Student: What surface of the target does this antibody cover?

Tutor: A glutamate-rich patch of loops and a helix, with exposed leucines and aromatics, on a Microbacterium gamma-glutamylcyclotransferase AIG2-like domain-containing protein. All structures and binding effects here are computed predictions, not measurements.

Student: The target sequence is MTFPHATVPLFVYGSLRPGMALWGAIAPHVDESRPASVAGRLHWHEGGEWPLLLTGGTDRVRGELLSLRPGDEVNRVIVDEELLYGYDARWLPVATDDGEEHAALVLVWPRETELGPRIAGNDFSGVTRGED

The starting Fv is VH: EVQLQESGPSLVKPSQTLSLTCSVTGDSVTFRGWSWIRKFPGNKLEYMGYISWNGNTNYHPSLKSRISITRDTSKNQYYLQLNSVTTEDTATYYCAREPLIYWGQGTSVTVSS VL: DIVLTQSPATLSVTPGDSVSLSCRASQSIKDALHWYQQKSHESPRLLIKYTNQLLSGIPSRFSGSGSGTDFTLSINSVETEDFGMYFCQQSAKTPRTFGGGTKLEIK

Here is the predicted structure of the unmutated complex.
């Protein structure tokens, strides 16, 4: 995936969120982070401890809208690597908590396989793995 | 470029512990997931297990009582221990990064008395 | 465990032939089927993920199809570098499992 020359809006809902385990890896490349949500549902991956976002419905997935600086090799590598893991990158409407809506890149899980249990509250932050 | 290299003994006696090291360059073992896969004589492949970015592990149920996968983030290495080996554990052992695109070259291990 | 049965066990062909390799799952794995190539003295190489998604750098003569329990890897106009072992692998259910392999060899 080739990033545009302008700041890339990326919605994050997992380990890349501020305060989560991988935030430190991307924070130097982020201009802005805003609390936000997107329509969908979160599941644990069946074989691991990371979230999968499935689109659709009226439920909201909690996350942050990030502004990634253009041309940043680290950000491109991170997004490209997630595509190798089986995510799709899609442009979706993301609602910020202040009431604005933005088109942003979202890494979605485009299939019904490899799903573990739903993540409680559609919010990865601070939860432990739920029931099977 | 992500590169993985297996190292360890090529010969282990039955009932001993097989210990292998995977040395990783071009990426950190604290990112993604890191797997061990083995290929038996006759070309049968078995996914043994992995260690995830957060240190949690997942093992093949048939191996769960005798397998351990660990890592050393300061050396950028991860390890396989397989206890109580038998001749049925003779195989080529591979380390790999999930989603199994980057593989080591493999190391041949024979279990024989 | 989900059993993947590959057929045929060996396929002998002349360069230029078009071939199809079968992988059959013991229960539905939807689209979670992946194909690997392994040549002599090399590590496995992922060709296709999720049934039909060709990895970057893999020649377009490789393609995948199927769903549920029946999957096919197709090679149009086999080249000499294509000879070797081919494995399918499923990720729909733990433990992940591989098929027994198909050997593609020169006639």
């Amino acid at each position: 995936m080739t990033f545009p020359h302008a700041t890339v809006p990326l919605f994050v809902y997992g380990s890349l969120r501020p305060g989560m385990a991988l935030w430190g890896a991307i924070a130097p490349h982020v201009d802005e982070s805003r609390p936000a949500s997107v329509a969908g549902r979160l599941h644990w991956h069946e074989g691991g401890e990371w979230p999968l976002l499935l689109t659709g419905g009226t439920d909201r997935v909690r996350g942050e809208l990030l502004s990634l600086r253009p041309g940043d090799e680290v950000n491109r590598v991170i997004v490209d690597e997630e595509l190798l893991y089986g995510y799709d990158a899609r442009w979706l409407p993301v609602a910020t908590d202040d009431g604005e809506e933005h088109a942003a890149l979202v890494l979605v899980w485009p299939r019904e396989t490899e799903l573990g249990p739903r993540i409680a509250g559609n919010d990865f932050s601070g939860v432990t793995r739920g029931e099977d | 470029e992500v590169q993985l290299q297996e190292s360890g003994p090529s010969l282990v006696k039955p009932s001993q512990t097989l210990s292998l090291t995977c040395s990783v360059t071009g990426d950190s073992v604290t990112f993604r997931g890191w797997s061990w896969i083995r290929k038996f004589p006759g070309n049968k492949l078995e996914y043994m297990g992995y260690i995830s970015w957060n240190g949690n592990t997942n093992y093949h149920p048939s191996l769960k009582s005798r397998i351990s996968i660990t890592r050393d983030t300061s050396k950028n290495q991860y390890y396989l221990q397989l206890n109580s080996v038998t001749t049925e554990d003779t195989a080529t052992y591979y380390c790999a990064r999930e989603p199994l695109i980057y593989w080591g070259q493999g190391t041949s291990v024979t279990v024989s008395s | 465990d989900i059993v993947l049965t590959q057929s045929p066990a060996t396929l002998s062909v002349t360069p230029g032939d078009s071939v199809s390799l079968s992988c059959r799952a013991s229960q539905s794995i939807k689209d979670a089927l992946h194909w690997y190539q392994q040549k002599s003295h090399e590590s496995p190489r992922l060709l296709i993920k999720y049934t039909n998604q060709l990895l970057s750098g893999i020649p377009s003569r490789f393609s995948g199809s199927g769903s549920g329990t029946d999957f096919t890897l197709s090679i149009n106009s086999v080249e000499t570098e294509d000879f070797g072992m081919y494995f399918c692998q499923q990720s729909a259910k733990t433990p992940r499992t591989f098929g027994g392999g198909t050997k593609l060899e020169i006639k």

Numbering is sequential along each chain, with H: for heavy, L: for light and no prefix for the target. What does H:Y50G + L:S91D do?

Tutor: The modelled interaction gets much weaker, with no reliable pose. H:Y50 in CDR-H2 originally hydrogen-bonds to the backbone of G47 and G48, which glycine cannot reach. L:S91 in CDR-L3 bonds to E114, which would probably repel an aspartate.

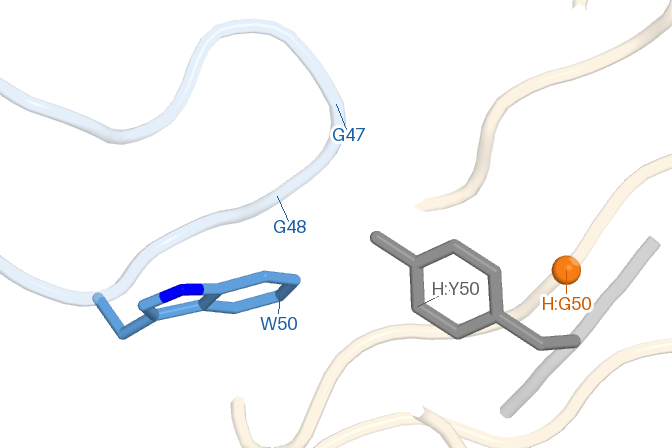
H:Y50G near G47, G48 and W50, with the old side chain gray, the new orange and target residues blue. In every panel, a dashed line is a polar contact in that particular model; the description keeps to bonds found in a majority of the models.

Student: And H:F31D + L:Y50R?

Tutor: It is far weaker in the model, and the pose is uncertain. H:F31 in CDR-H1 starts against L22 and A25, a nonpolar spot ill suited to aspartate. Arginine removes the CDR-L2 ring that lies against R111 and bonds to E114. Either loss could matter.

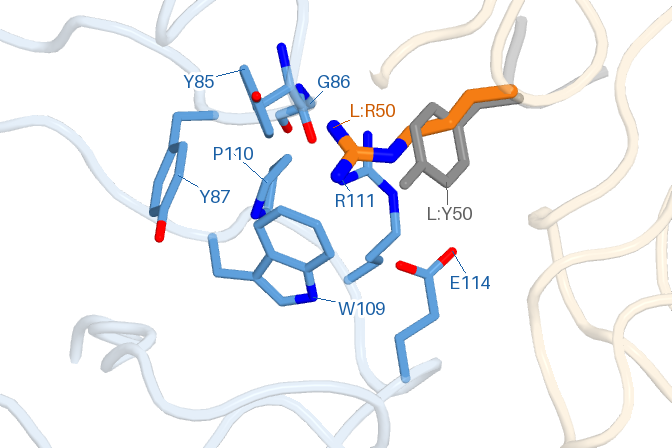
L:Y50R laid onto the earlier pose, near W109, R111 and E114.

Student: What about H:N56H + L:D31E?

Tutor: The modelled interaction gets stronger. Histidine in CDR-H2 keeps the hydrogen bond and packing with E49. The longer glutamate in CDR-L1 keeps the R111 salt bridge and now also rests against that residue, while L:T94 gains a bond to E46. The credit cannot be divided, and both mutations enter the baseline.

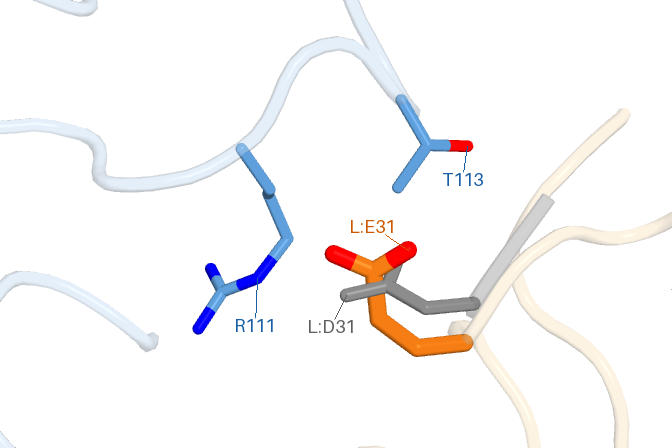
L:D31E beside R111 and T113.

Student: How does H:P99A + L:A92T compare with that baseline?

Tutor: It weakens the modelled interaction. Alanine in CDR-H3 still meets Y85, and threonine bonds to T113 where L:A92 only grazes the target. The contacts do not explain the decline, though alanine offers less nonpolar surface than proline.

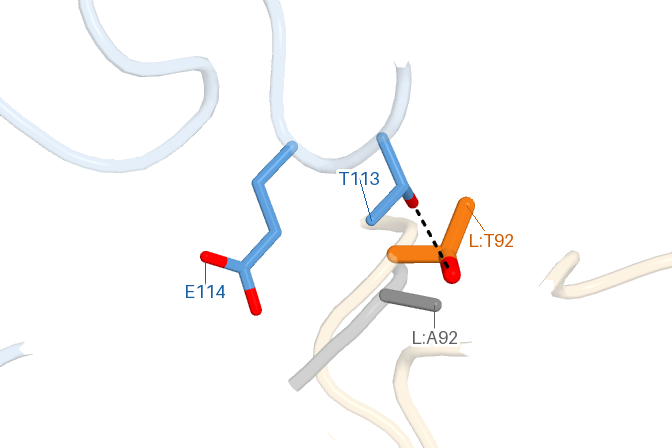
L:A92T beside T113 and E114.

Student: What happens with H:N54G + L:K93D?

Tutor: Predicted binding gets much weaker. Glycine gives up the hydrogen bond from H:N54 to E49. L:K93 only brushes E46, and aspartate finds no lasting contact, although the charge reversal may be unwelcome near so many glutamates.

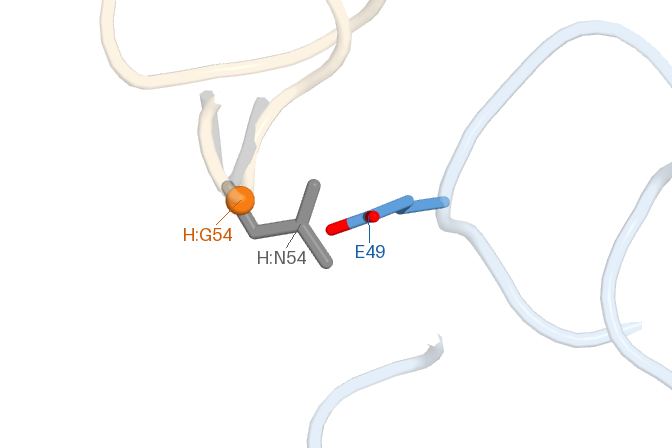
H:N54G near E49, with the old binder laid onto the new pose.

Student: And H:R97Y + L:S91R?

Tutor: The modelled interaction is far weaker. L:R91 forms a salt bridge with E114, but the one between H:R97 in CDR-H3 and E81 becomes a hydrogen bond from tyrosine. H:D27 also ends up near the like-charged E81, and H:E98 loses its backbone bond to Y85. These costs may outweigh the new ion pair.

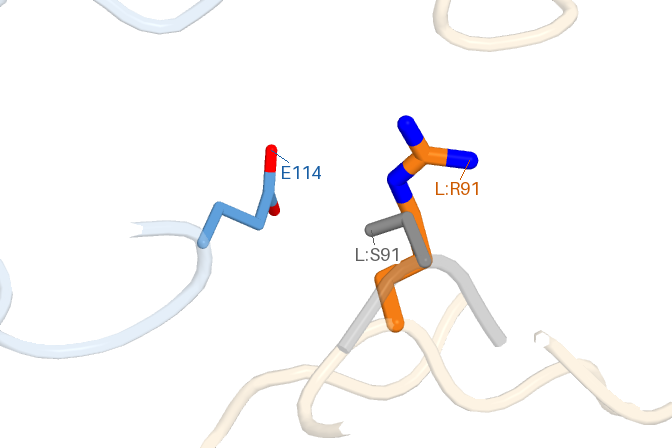
L:S91R beside E114.

Student: What does H:P99I + L:A92N do?

Tutor: It strengthens the modelled interaction. Isoleucine keeps the packing on Y85, and asparagine reaches the backbone of E114 with a hydrogen bond. L:K30 gains a bond to the E112 backbone, L:A32 settles against T113, and H:F31 meets E81. A closer fit to the E112–E114 loop plausibly offsets losing the bond from H:E98 to Y85 and the contacts of L:E31 with R111. Both mutations join the baseline.

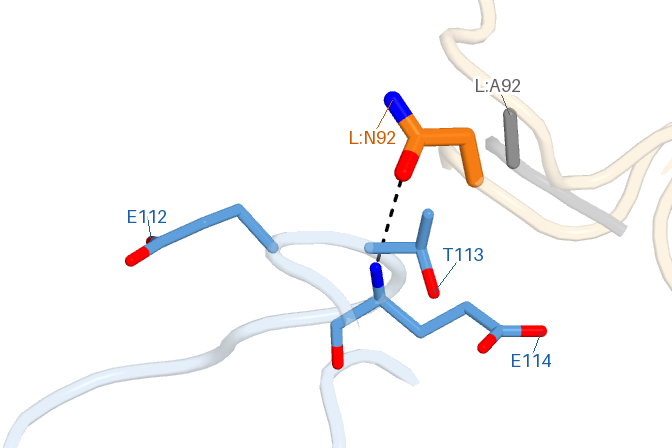
L:A92N beside E112, T113 and E114.

Student: How about L:Y50W + L:T94H?

Tutor: The model makes it much weaker. Tryptophan still lies against W109, R111 and E114 and adds T113, but loses tyrosine's hydrogen bond to E114. Histidine keeps the backbone bond to E46 but not threonine's side-chain bond. Extra packing seems a poor substitute for those hydroxyls.

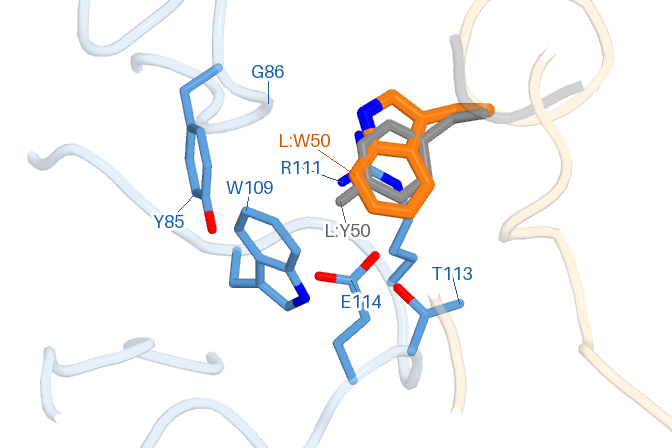
L:Y50W among W109, R111, T113 and E114.

Student: And H:T30W + H:F31M?

Tutor: The modelled interaction is essentially unchanged, so the baseline stays. Neither residue at H:30 holds a contact, and methionine still covers L22, though not E81. H:R32 swaps its salt bridge from E82 to E81, and H:W53 loses a bond to the E49 backbone.

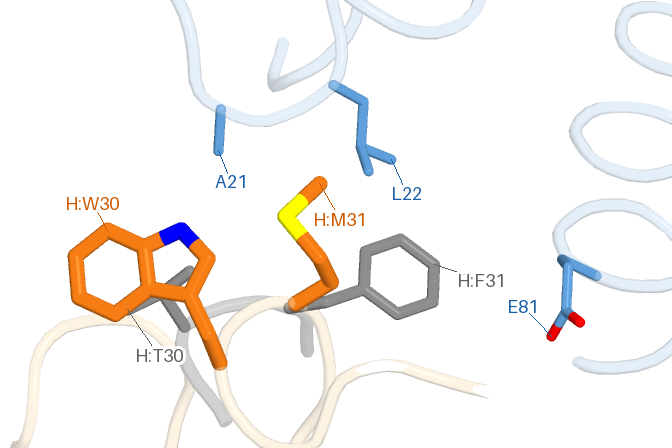
H:T30W + H:F31M near A21, L22 and E81.

Student: What comes of L:A32D + L:K49Y?

Tutor: A much weaker modelled interaction, without a dependable pose. Aspartate puts a charge where alanine fits against T113. Tyrosine removes the amine through which L:K49, a framework residue, bonds to the backbone of L83 and L84. Backbone carbonyls at a helix end generally suit lysine.

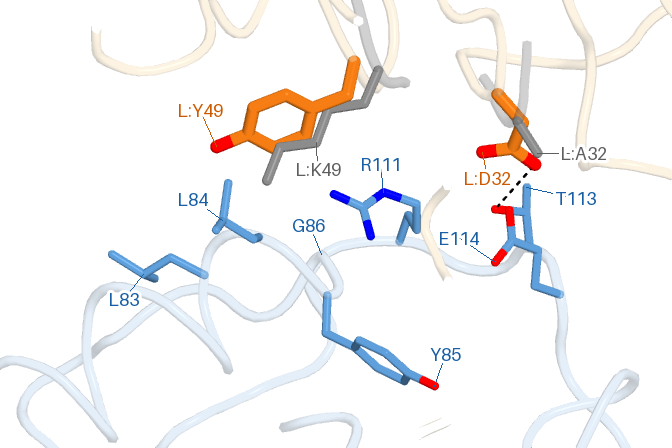
L:A32D + L:K49Y near L83, L84, T113 and E114.

Student: What about H:R32F + L:S91N?

Tutor: Here the modelled interaction gets weaker. Phenylalanine leans on E81, giving up arginine's salt bridge to E82 and packing on Y85. Asparagine preserves serine's bond to E114 but not its packing. The lost charge pairing is a plausible cause, though it is not isolated.

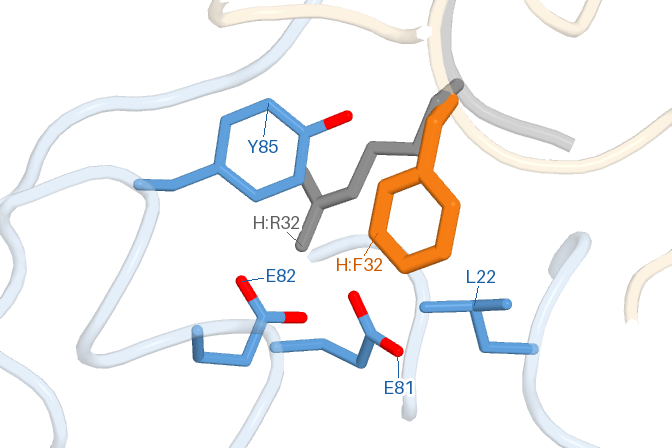
H:R32F near E81, E82 and Y85.

Student: And H:N54R + L:Y50H?

Tutor: Predicted binding weakens. Despite its complementary charge, arginine only skims E49, and H:S52 picks up a bond there as asparagine's disappears. Histidine stays against W109 and R111 and bonds to the Y85 backbone, but lets go of E114. Reach and geometry may matter more than charge here.

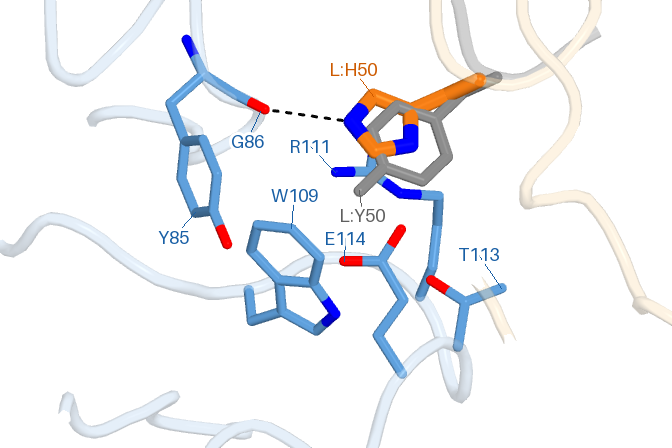
L:Y50H near Y85, W109, R111 and E114.

Student: How does L:K30Y + L:S91R fare?

Tutor: It is weaker than the baseline in the model. Tyrosine rests on E112 and T113 without lysine's bond to the E112 backbone. Arginine hardly reaches E114 this time, whereas serine both bonds to it and fits against it.

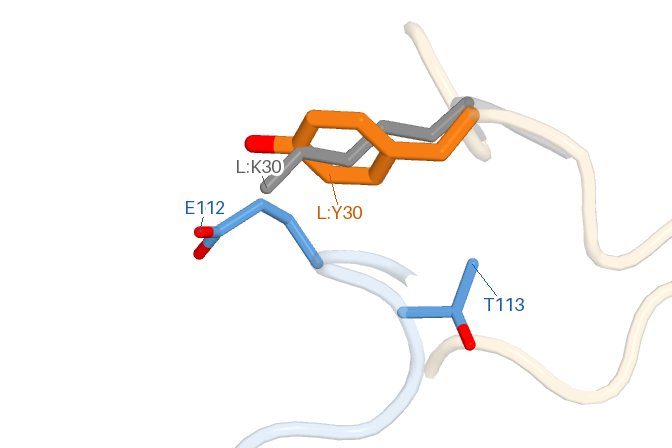
L:K30Y beside E112 and T113.

Student: And H:F31W + L:N92D?

Tutor: The modelled interaction holds about level, and the baseline is kept. Tryptophan covers L22, trading E81 for A25. Aspartate retains the bond to the E114 backbone, so an acid seems tolerable here.

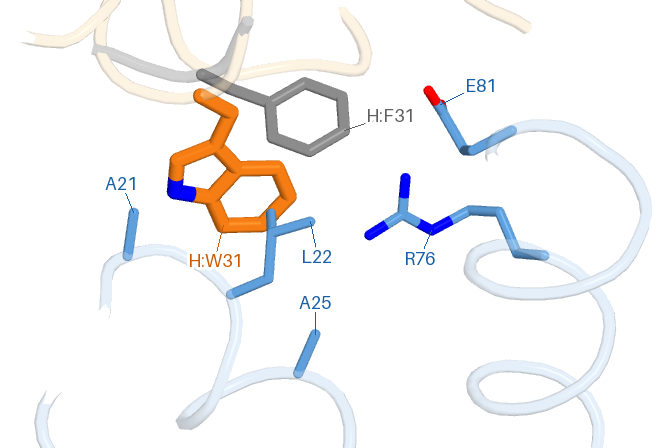
H:F31W near L22, A25 and E81.

Student: What does L:K49F + L:Y50K do?

Tutor: The modelled interaction gets much weaker, and no pose is trustworthy. Phenylalanine cannot bond to the backbone of L83 and L84, while lysine replaces the ring against W109 and R111 with a charge that R111 might repel.

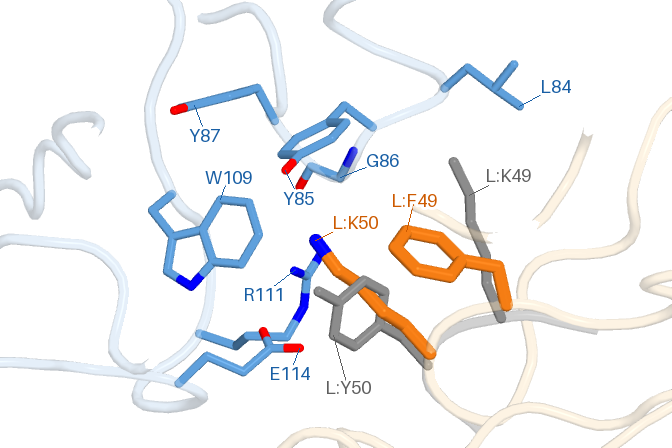
L:K49F + L:Y50K laid onto the earlier pose, near L84, W109, R111 and E114.

Student: And L:K49M + L:Y50W?

Tutor: Predicted binding is far weaker, again with an uncertain pose. Methionine resembles lysine in shape but lacks its amine, and tryptophan lacks the hydroxyl for E114. Those missing donors are likely, but unproven, causes.

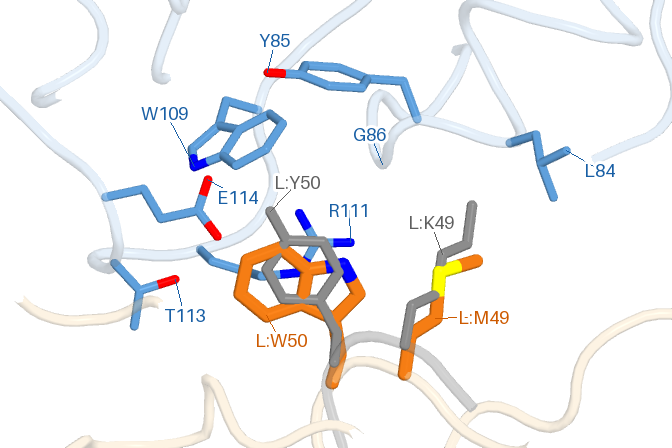
L:K49M + L:Y50W near L84, W109, R111 and E114.

Student: Which design is best overall?

Tutor: The one carrying H:N56H + H:P99I + L:D31E + L:A92N. Its modelled interaction is much stronger than at the start, with a confidently predicted interface. Its sequence is VH: EVQLQESGPSLVKPSQTLSLTCSVTGDSVTFRGWSWIRKFPGNKLEYMGYISWNGHTNYHPSLKSRISITRDTSKNQYYLQLNSVTTEDTATYYCAREILIYWGQGTSVTVSS VL: DIVLTQSPATLSVTPGDSVSLSCRASQSIKEALHWYQQKSHESPRLLIKYTNQLLSGIPSRFSGSGSGTDFTLSINSVETEDFGMYFCQQSNKTPRTFGGGTKLEIK

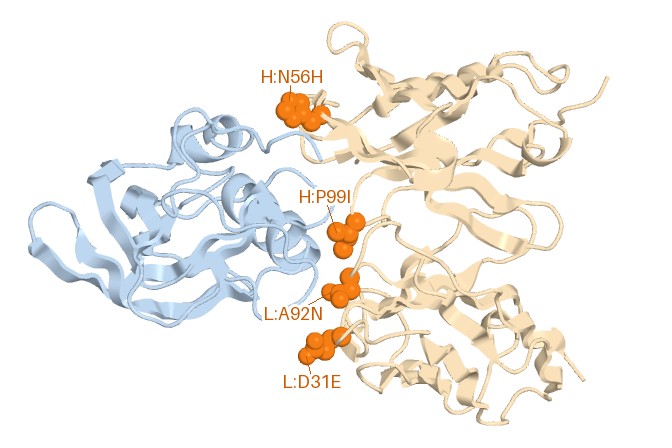
The final complex, with the target pale blue, the binder pale orange and the side chains that differ from the start as orange spheres.

Student: So what does this target want from a binder?

Tutor: The predictions favor well-placed hydrogen bonds along its acidic loops: H:N54 and H:H56 for E49, L:T94 for E46, L:K30 for the E112 backbone, and L:Y50, a small L:S91 and L:N92 for E114. At the helix they favor arginines at H:97 and H:32 for E81 and E82, lysine at L:49 for the backbone of L83 and L84, and isoleucines at H:99 and H:101 against Y85 and L84. L22 accepts several large nonpolar side chains at H:31.

Mutations come in pairs, so individual verdicts are inferences. Still, the predictions argue against replacing L:K49, L:Y50 or H:Y50, putting aspartate at H:31, L:32 or L:91, and adding arginine merely because a glutamate is nearby.